# Reviewing a minibinder for a Rhizobium STAS/SEC14 domain protein

The target, a STAS/SEC14 domain-containing protein from Rhizobium: MIRHDLSQWPLVLSAARGSISPEEQLAFLSDWTSWLDRGEPFSTLRVLTDLGATKHPEGGATEARTWFQSNGGRIKRLVIGMATVVPIAAVKEMSWMNAERLYDVPAQIFDEVNEATMWLASVSAARGKPVHMGHVLRSLTDLCRPS

The starting design, a 94-residue minibinder: SLEADYEEYKRVIEETDFTEEERKEFLDMLEELYERAKRNVEEEKLSYFDKYGKGPEDLTPEELKQIYQKIDFLFGFALSPFLFYMFMKKEARR

Here is the predicted structure of the unmutated complex.
Amino acid sequence: MIRHDLSQWPLVLSAARGSISPEEQLAFLSDWTSWLDRGEPFSTLRVLTDLGATKHPEGGATEARTWFQSNGGRIKRLVIGMATVVPIAAVKEMSWMNAERLYDVPAQIFDEVNEATMWLASVSAARGKPVHMGHVLRSLTDLCRPS
Amino acid sequence: SLEADYEEYKRVIEETDFTEEERKEFLDMLEELYERAKRNVEEEKLSYFDKYGKGPEDLTPEELKQIYQKIDFLFGFALSPFLFYMFMKKEARR
């Protein structure tokens, strides 16, 4: 299950919980397309609440490839920061995947929401886009709550 | 499974119009991630001795399923930003 909160635009908040179905992945890619279609710079913060949320469904890498081939240029131009908060069990596996490998897009992995939010606030402030920390933290609490 | 995810990513790398240098880099990275995932399965099995006093031959089918499921999730987690890395590198050379 993937949920989004756009109330803090141009900061998009997302939470993912449990295994992702192919339909949920297609909806997620469609949502990303709609954000890119707005045509203005934005940032994202995504919280993966459990290890099940980390894996593409079967065929998902192929589907993501198709989407990236169509949208990569817009990601490069419009995405000003990408933060991902992961379960502590996944942090050790993530050390090789830090921002330095994503080249022209600032991207970073965190194991704690406050650190991710502060990093995005720093990146966003450099672009003149302030972040309301209290609103962000409240929205993420709601997004991460089990149904 | 680990094998299914590996084969899917290998196909993605081989079928995308990457340069020869990019393709070699990405295949080498995929092999390293896959080998690490296989090592992680064995390490997780060994951790059951430290945590529960159980050797590998004493693991139940359910415990083995949980081990493979955990490592399969971590491997899939490593592969997700790998897609982003590959395609953003391709965009950077444009």
């Amino acid at each position: 299950m993937i949920r989004h909160d756009l109330s803090q635009w141009p900061l998009v908040l997302s939470a993912a919980r449990g295994s992702i179905s192919p339909e949920e992945q297609l909806a997620f890619l469609s949502d990303w397309t709609s954000w890119l279609d707005r045509g203005e710079p934005f940032s994202t913060l995504r919280v993966l609440t459990d290890l099940g949320a980390t894996k593409h469904p079967e065929g998902g890498a192929t589907e993501a490839r198709t989407w990236f081939q169509s949208n990569g240029g817009r990601i490069k131009r419009l995405v000003i920061g990408m933060a991902t908060v992961v379960p502590i069990a996944a942090v050790k596996e993530m050390s090789w995947m830090n921002a330095e490998r994503l080249y022209d897009v600032p991207a970073q992995i965190f194991d704690e929401v406050n650190e991710a939010t502060m990093w995005l606030a720093s990146v966003s402030a450099a672009r003149g886009k302030p972040v309301h920390m209290g609103h962000v933290l409240r929205s993420l609490t709601d997004l991460c709550r089990p149904s | 499974s680990l094998e299914a995810d590996y084969e899917e990513y290998k196909r993605v790398i081989e079928e995308t119009d990457f340069t020869e240098e990019e393709r070699k880099e990405f295949l080498d990275m995929l092999e390293e991630l896959y080998e690490r995932a296989k090592r992680n399965v064995e390490e997780e099995k060994l951790s059951y001795f430290d945590k529960y006093g159980k050797g590998p031959e004493d693991l139940t089918p359910e415990e083995l399923k949980q081990i493979y499921q955990k490592i399969d999730f971590l491997f899939g987690f490593a592969l997700s930003p790998f897609l982003f890395y590959m395609f953003m590198k391709k965009e950077a050379r444009r």

The site is largely helical. Binder helix 3 lies across a mostly nonpolar target surface that includes L51, F68, M82, V86, M94 and M97. Helix 1 meets the target from K55 to R65, while helix 2 reaches target E93 and W96.

All structures and binding effects here are computed, not measured. Each mutant is built on the running best and compared with it, and substitutions always refer to the binder.

## 1. F87→M

The mutant ranks better and becomes the running best. In helix 3, F87 packs against target R65 and F68; methionine keeps both and adds Q69. Its flexible chain may follow this helical surface more closely than a rigid ring. Elsewhere, binder T16 gains a hydrogen bond to target R65, and binder L74 reaches target L51.

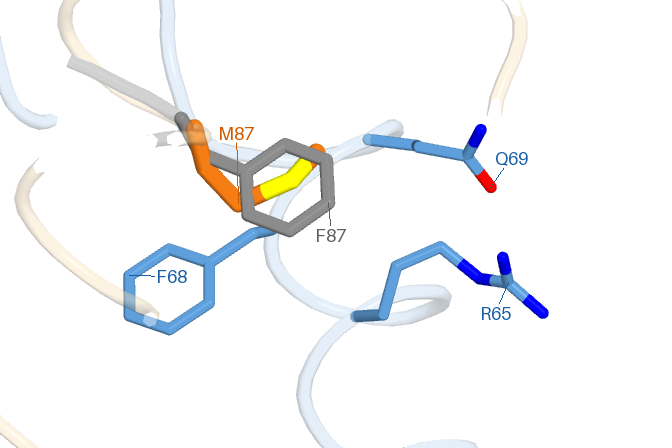
Binder F87→M beside target R65, F68 and Q69, with the old side chain in gray, the new one in orange and target residues in blue. Throughout, dashed lines are the polar contacts of just the one model drawn; the text counts only contacts that most of the models share.

## 2. A78→T and E91→D

This pair in helix 3 is predicted to be deleterious and is dropped. A78 only grazes target M97, whereas threonine packs on both M97 and E93. The shorter D91 exchanges glutamate's packing on target G72 and G73 for a hydrogen bond to the G73 backbone. Binder P81 and F84 lose target M97 and M82, respectively, and binder E8 loses a backbone hydrogen bond to target T62. These losses may outweigh the gains, though neither substitution can be singled out.

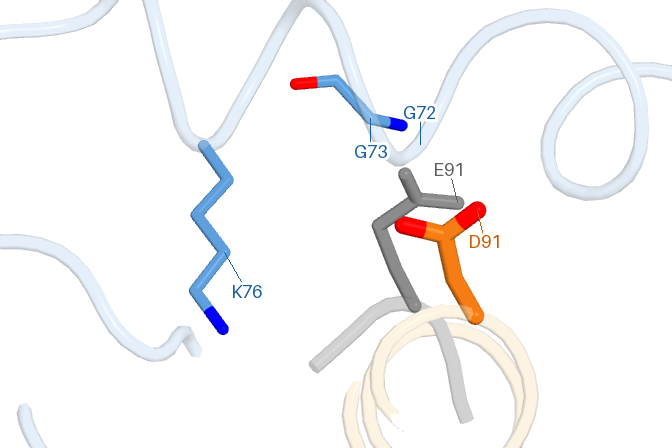
Binder E91→D with target G72, G73 and K76.

## 3. A78→E and E91→I

The mutant ranks worse, so the running best stands. E78 hydrogen-bonds to target S95, including its backbone, while I91 keeps target G72 but loses G73. Binder F77 and L83 also pick up packing, so the contacts do not readily explain the decline.

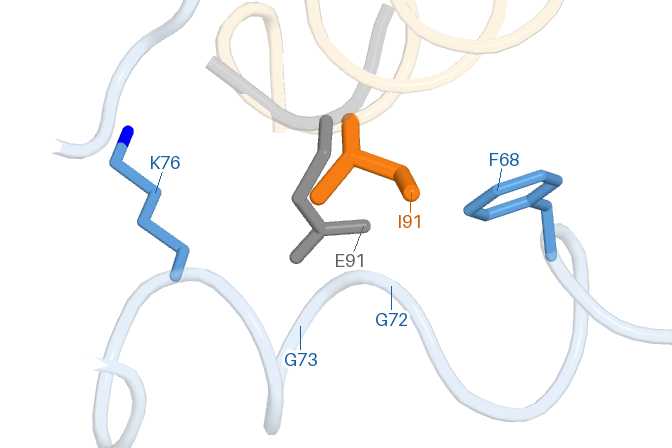
Binder E91→I with target F68, G72, G73 and K76.

## 4. L64→E and A92→R

These helix 3 substitutions are predicted to be neutral and are not kept. Position 64 has no lasting contact with the target as either residue. A92 only brushes target K76 and D104, while arginine packs against D104 and forms a salt bridge with it. The charges are complementary, but the pair brings no net gain.

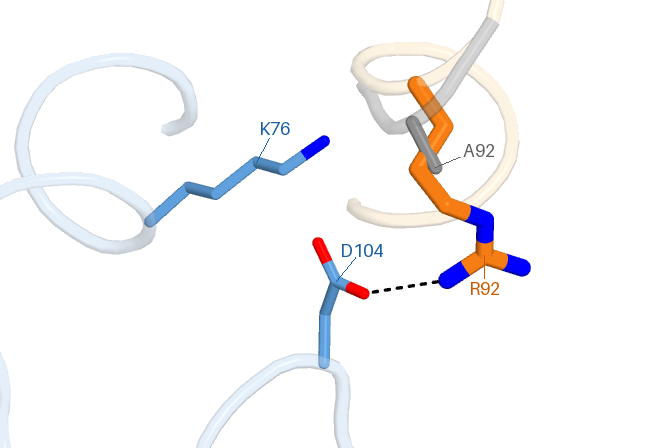
Binder A92→R with target K76 and D104.

## 5. F73→I

Isoleucine is predicted to be tolerated, ranking about level with the running best, which is retained. F73, in helix 3, covers target L51, G52 and K55; the smaller side chain touches only L51. The ring's extra reach apparently contributes little.

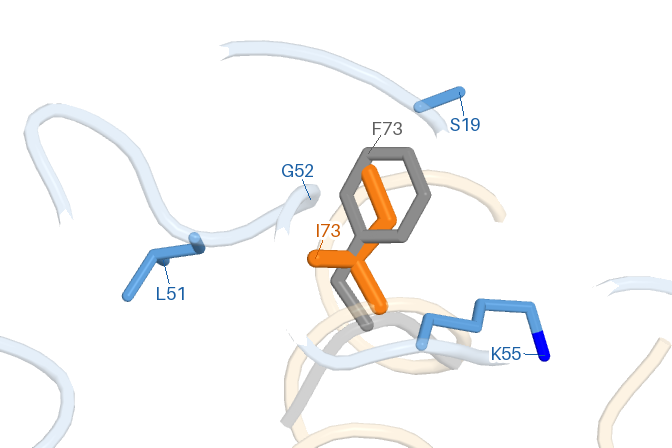
Binder F73→I with target L51, G52 and K55.

## 6. T16→I and D17→Y

This mutant is predicted to be severely damaging and is discarded. Both residues sit in the loop after helix 1, where T16 hydrogen-bonds to target R65 and D17 lies at the fringe of target Q69. The mutant cannot be placed reliably, so its contacts are unknown. Losing the threonine hydroxyl or adding bulky, less polar side chains to the loop could be responsible.

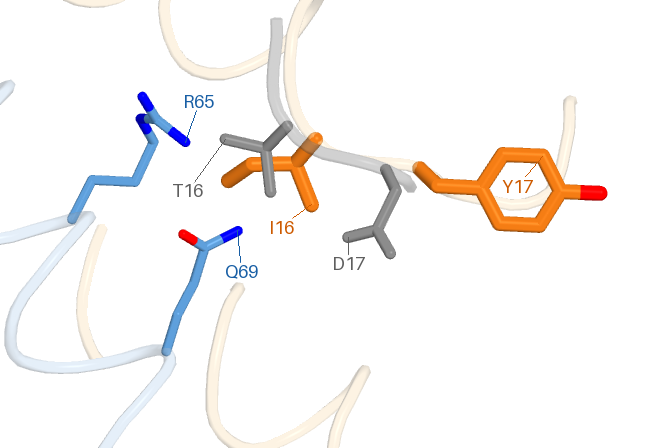
Binder T16→I and D17→Y with target R65 and Q69.

## 7. M87→S and E91→T

The mutant ranks far worse and is set aside. In the running best, M87 lies on target R65, F68 and Q69, and E91, a helical turn away, lies on target G72 and G73. No dependable binding arrangement emerges for the mutant. Shortening both side chains plausibly strips this end of helix 3 of its support, but their separate effects are unknown.

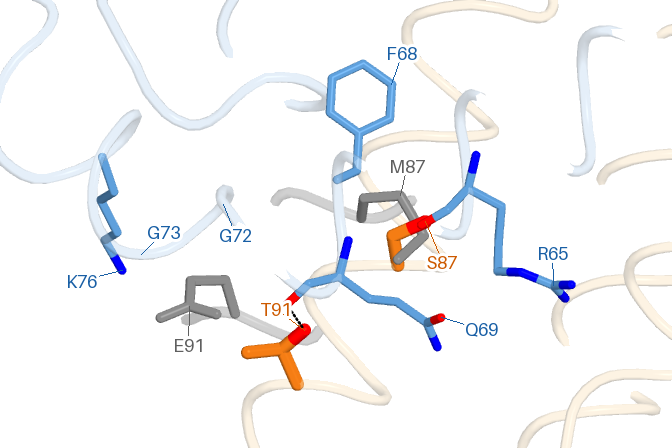
Binder M87→S and E91→T with target R65, F68, Q69, G72 and G73.

## 8. V12→I and F73→E

The modelled interface improves, and both substitutions carry forward. In helix 1, the slightly larger I12 keeps valine's packing on target A61 and R65 and extends to T62. E73 gives up the ring's contacts with target G52 and K55 but still packs on L51, and its backbone hydrogen-bonds to target T54. Binder L83 also gains target A61, while binder E8 loses a hydrogen bond to target G60. Fuller packing at position 12 is an attractive explanation, but neither change is tested alone.

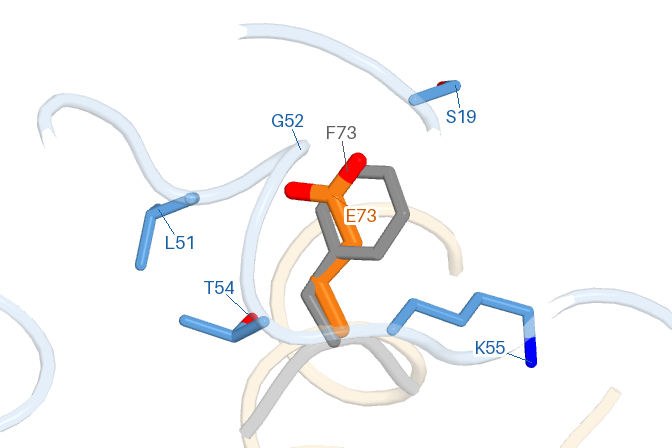
Binder F73→E with target L51, G52, T54 and K55.

## 9. E21→D

The ranking is essentially unchanged, and the substitution is not adopted. This helix 2 position makes no consistent target contact before or after, and shortening the side chain preserves its charge.

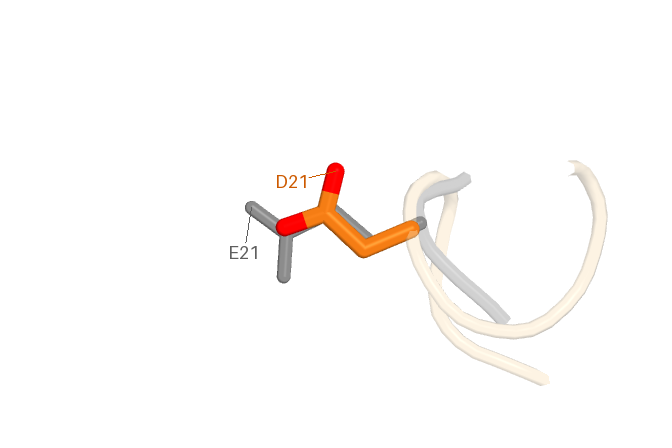
Binder E21→D, with no target residue near enough to be drawn.

## 10. I12→Q

Glutamine is predicted to be strongly deleterious, and I12 stays. Isoleucine packs against target A61, T62 and R65, whereas the mutant has no trustworthy modelled position on the target. As the only change, this substitution shows that position 12 matters to the prediction. A polar amide is probably a poor replacement for a compact hydrocarbon against alanine and the nonpolar parts of threonine and arginine.

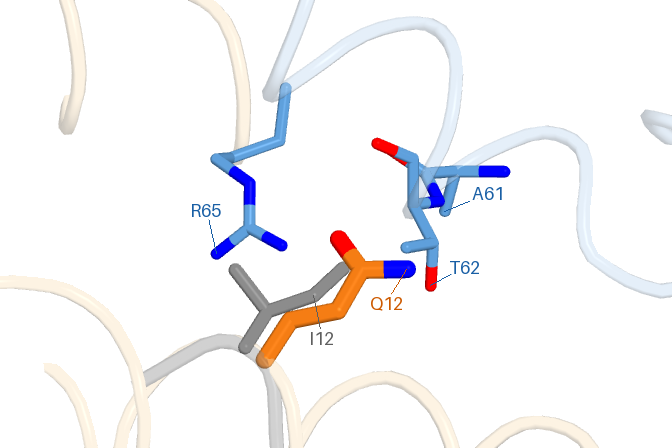
Binder I12→Q, overlaid on the earlier design's pose, with target A61, T62 and R65.

## 11. E8→F

The mutant is predicted to bind far worse and is rejected. From helix 1, E8 packs on target G59 and A61, hydrogen-bonds to the backbone of A61 and T62, and also bonds to the T62 side chain. Phenylalanine keeps only the A61 packing. Binder I12 loses target T62 and R65, although binder Y9 and T16 gain contacts. A carboxylate suits the backbone amides at the start of this target helix; a bulky ring cannot replace those bonds and may dislodge its neighbour I12.

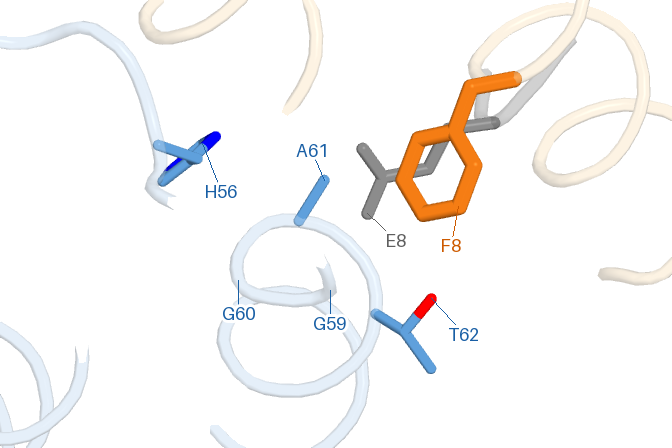
Binder E8→F with target G59, G60, A61 and T62.

## 12. S80→Q and P81→Q

The pair is predicted to be advantageous and forms the new running best. S80, in helix 3, has no stable target contact, but glutamine is long enough to hydrogen-bond to the backbone of target T54 and pack on H56. Q81 packs on target M94 where proline touched M97, which binder F82 now contacts. Binder L74 gains target A89.

The new hydrogen bond, relief of a proline within a helix, or both may account for the gain. It comes despite binder M88 losing target K76 and binder E8 losing its bonds to target T62, so those bonds appear dispensable here.

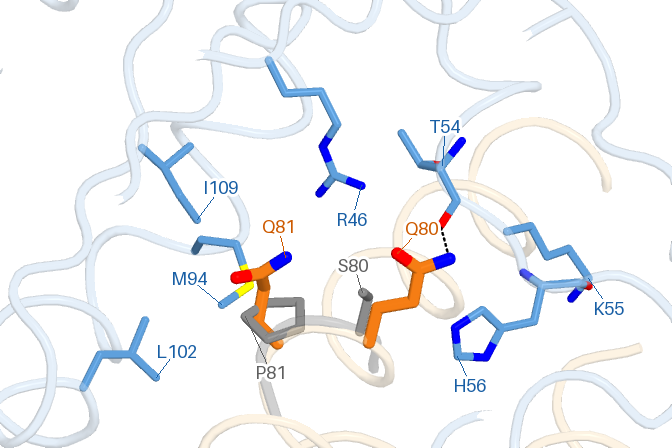
Binder S80→Q and P81→Q with target T54, H56 and M94.

## 13. M29→G and Q80→Y

The modelled interface deteriorates, and neither substitution is kept. M29, in helix 2, only skims target M97 and R101, and glycine makes no steady contact. Y80 packs on target H56 and A64 but lacks the hydrogen bond to T54. Binder Q81 shifts from target M94 to M97, and binder L74 and F77 lose target A89 and A90, respectively. The missing bond may matter, but glycine could also destabilize helix 2.

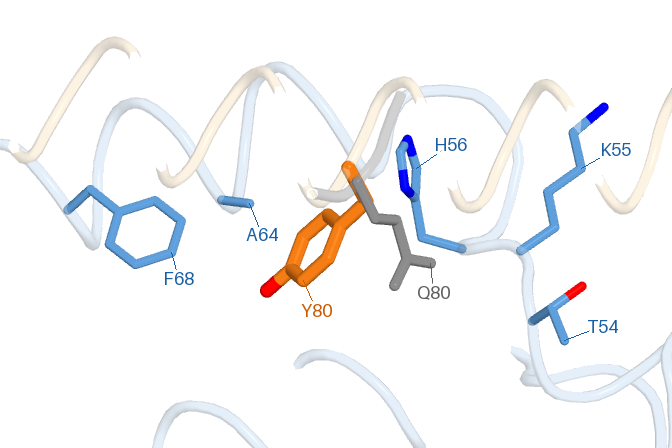
Binder Q80→Y with target T54, H56 and A64.

## 14. A92→R

On its own, this substitution is predicted to be neutral, so A92 remains. As in mutant 4, arginine turns a marginal approach to target K76 and D104 into packing and a salt bridge with D104. At the edge of the interface, competition from water and the cost of ordering a long side chain may cancel the benefit.

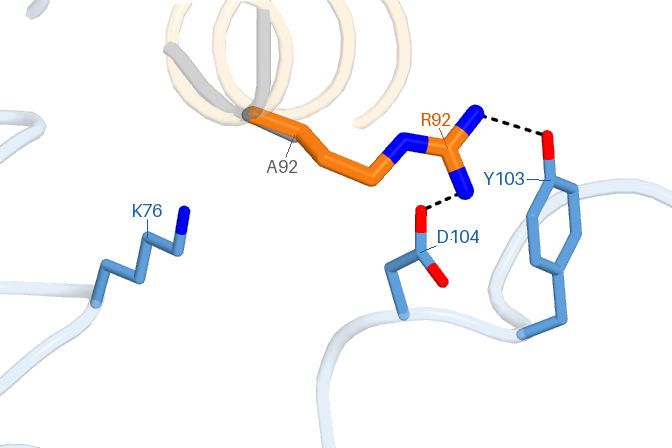
Binder A92→R with target K76, Y103 and D104.

## 15. T16→S and F77→I

The mutant is predicted to bind worse and goes no further. S16 preserves the loop's hydrogen bond to target R65. In helix 3, F77 spans target T54, V86, A90, M94 and I109, while isoleucine reaches only T54 and M94. Binder E91 gains a backbone hydrogen bond to target K76. An underfilled hydrophobic pocket is the likelier cause of the decline, although the serine cannot be excluded.

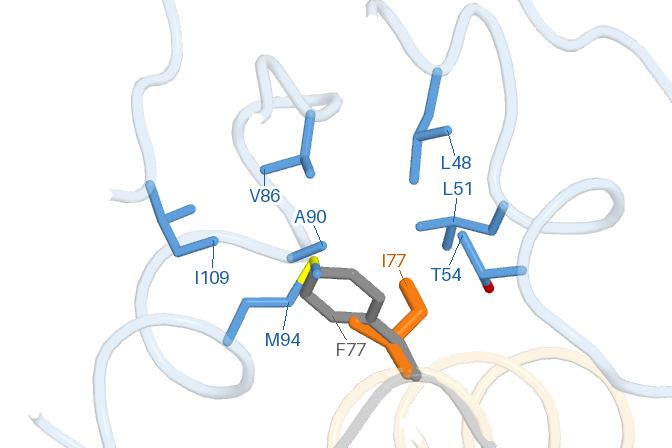
Binder F77→I with target T54, V86, A90, M94 and I109.

## 16. L74→Y and F84→H

These helix 3 substitutions are predicted to be damaging and are not adopted. L74 packs on target L51, A89 and A90; tyrosine loses A89 and extends to E93 and M94. F84 sits against target F68, M82 and L102, which the smaller, more polar histidine hardly reaches. Despite added packing elsewhere, binder R36 and N40 lose their polar links to target E93, and binder F77 loses target A90. Crowding by tyrosine and looser packing by histidine are both plausible causes.

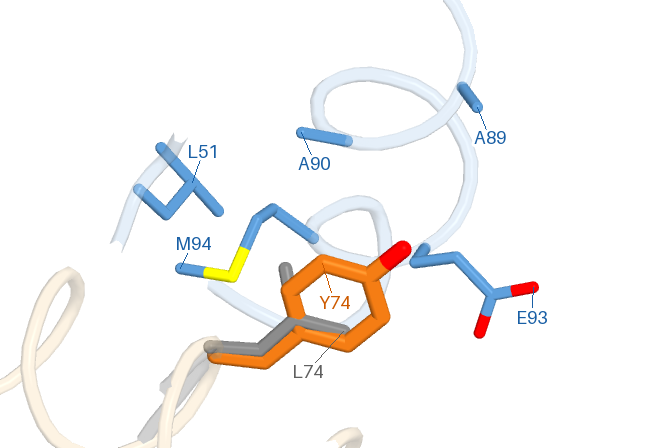
Binder L74→Y with target L51, A89, A90, E93 and M94.

## 17. I12→N and L74→Y

This mutant ranks worse, leaving the running best in place. I12 packs on target A61 and R65; asparagine loses A61 but packs against and hydrogen-bonds to T62 and R65. Binder E8 and E15 gain polar contacts too. Y74 again trades target A89 for E93, and binder Q81 loses target M94.

Both tyrosine mutants lose the salt bridge from binder R36 to target E93 and the packing of binder F77 on target A90, suggesting that the ring disturbs its neighbours. Asparagine may share the blame, although it permits a defined complex where glutamine did not.

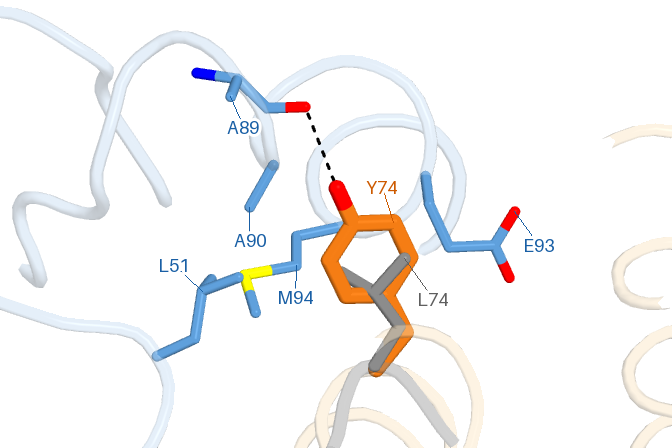
Binder L74→Y with target L51, A89, A90, E93 and M94.

## The overall best design

Mutant 12 is the overall best, carrying V12→I, F73→E, S80→Q, P81→Q and F87→M. It ranks far better than the starting design, and its interface is predicted with confidence.

Final sequence: SLEADYEEYKRIIEETDFTEEERKEFLDMLEELYERAKRNVEEEKLSYFDKYGKGPEDLTPEELKQIYQKIDELFGFALQQFLFYMMMKKEARR

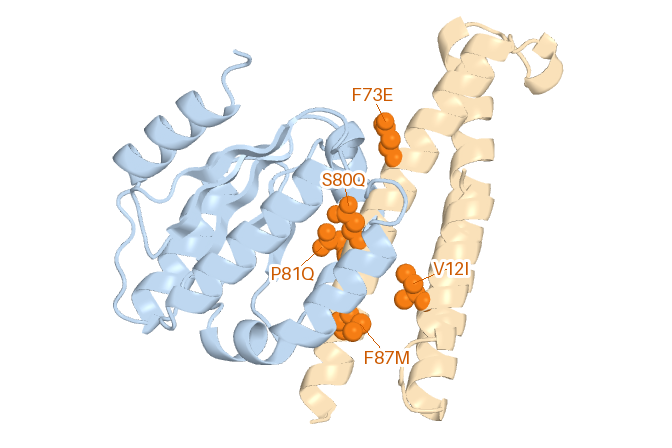
The final complex, with the target in pale blue, the binder in pale orange and side chains that differ from the start as orange spheres.

## What the predictions favor

The predictions favor a hydrophobic face on binder helix 3: leucine at 74 against target L51, A89 and A90, phenylalanine at 77 in the pocket formed by target V86, M94 and I109, and phenylalanine at 84 against target F68, M82 and L102. Support for these comes from paired substitutions, whereas methionine at 87, beside target R65, F68 and Q69, is favored over phenylalanine on its own.

Helix 1 appears to need a branched nonpolar residue at 12, facing target A61 and R65. Glutamate is strongly preferred to phenylalanine at 8, even though it makes no steady contact in the final model.

Among polar residues, the predictions favor glutamines at 80 and 81 as a pair, reaching the backbone of target T54 and the side chain of target M94. The best design also retains a hydroxyl at 16 for target R65, a glutamate at 91 near target G73, acidic D5 and D72 for target K55, and R36 and N40 for target E93.

Position 73 needs no aromatic ring, and a salt bridge from 92 brings no predicted gain. The changes to avoid are a ring at 8, polar amides at 12, tyrosine at 74, bulky replacements at 16 and 17 together, and shortening 87 and 91 together.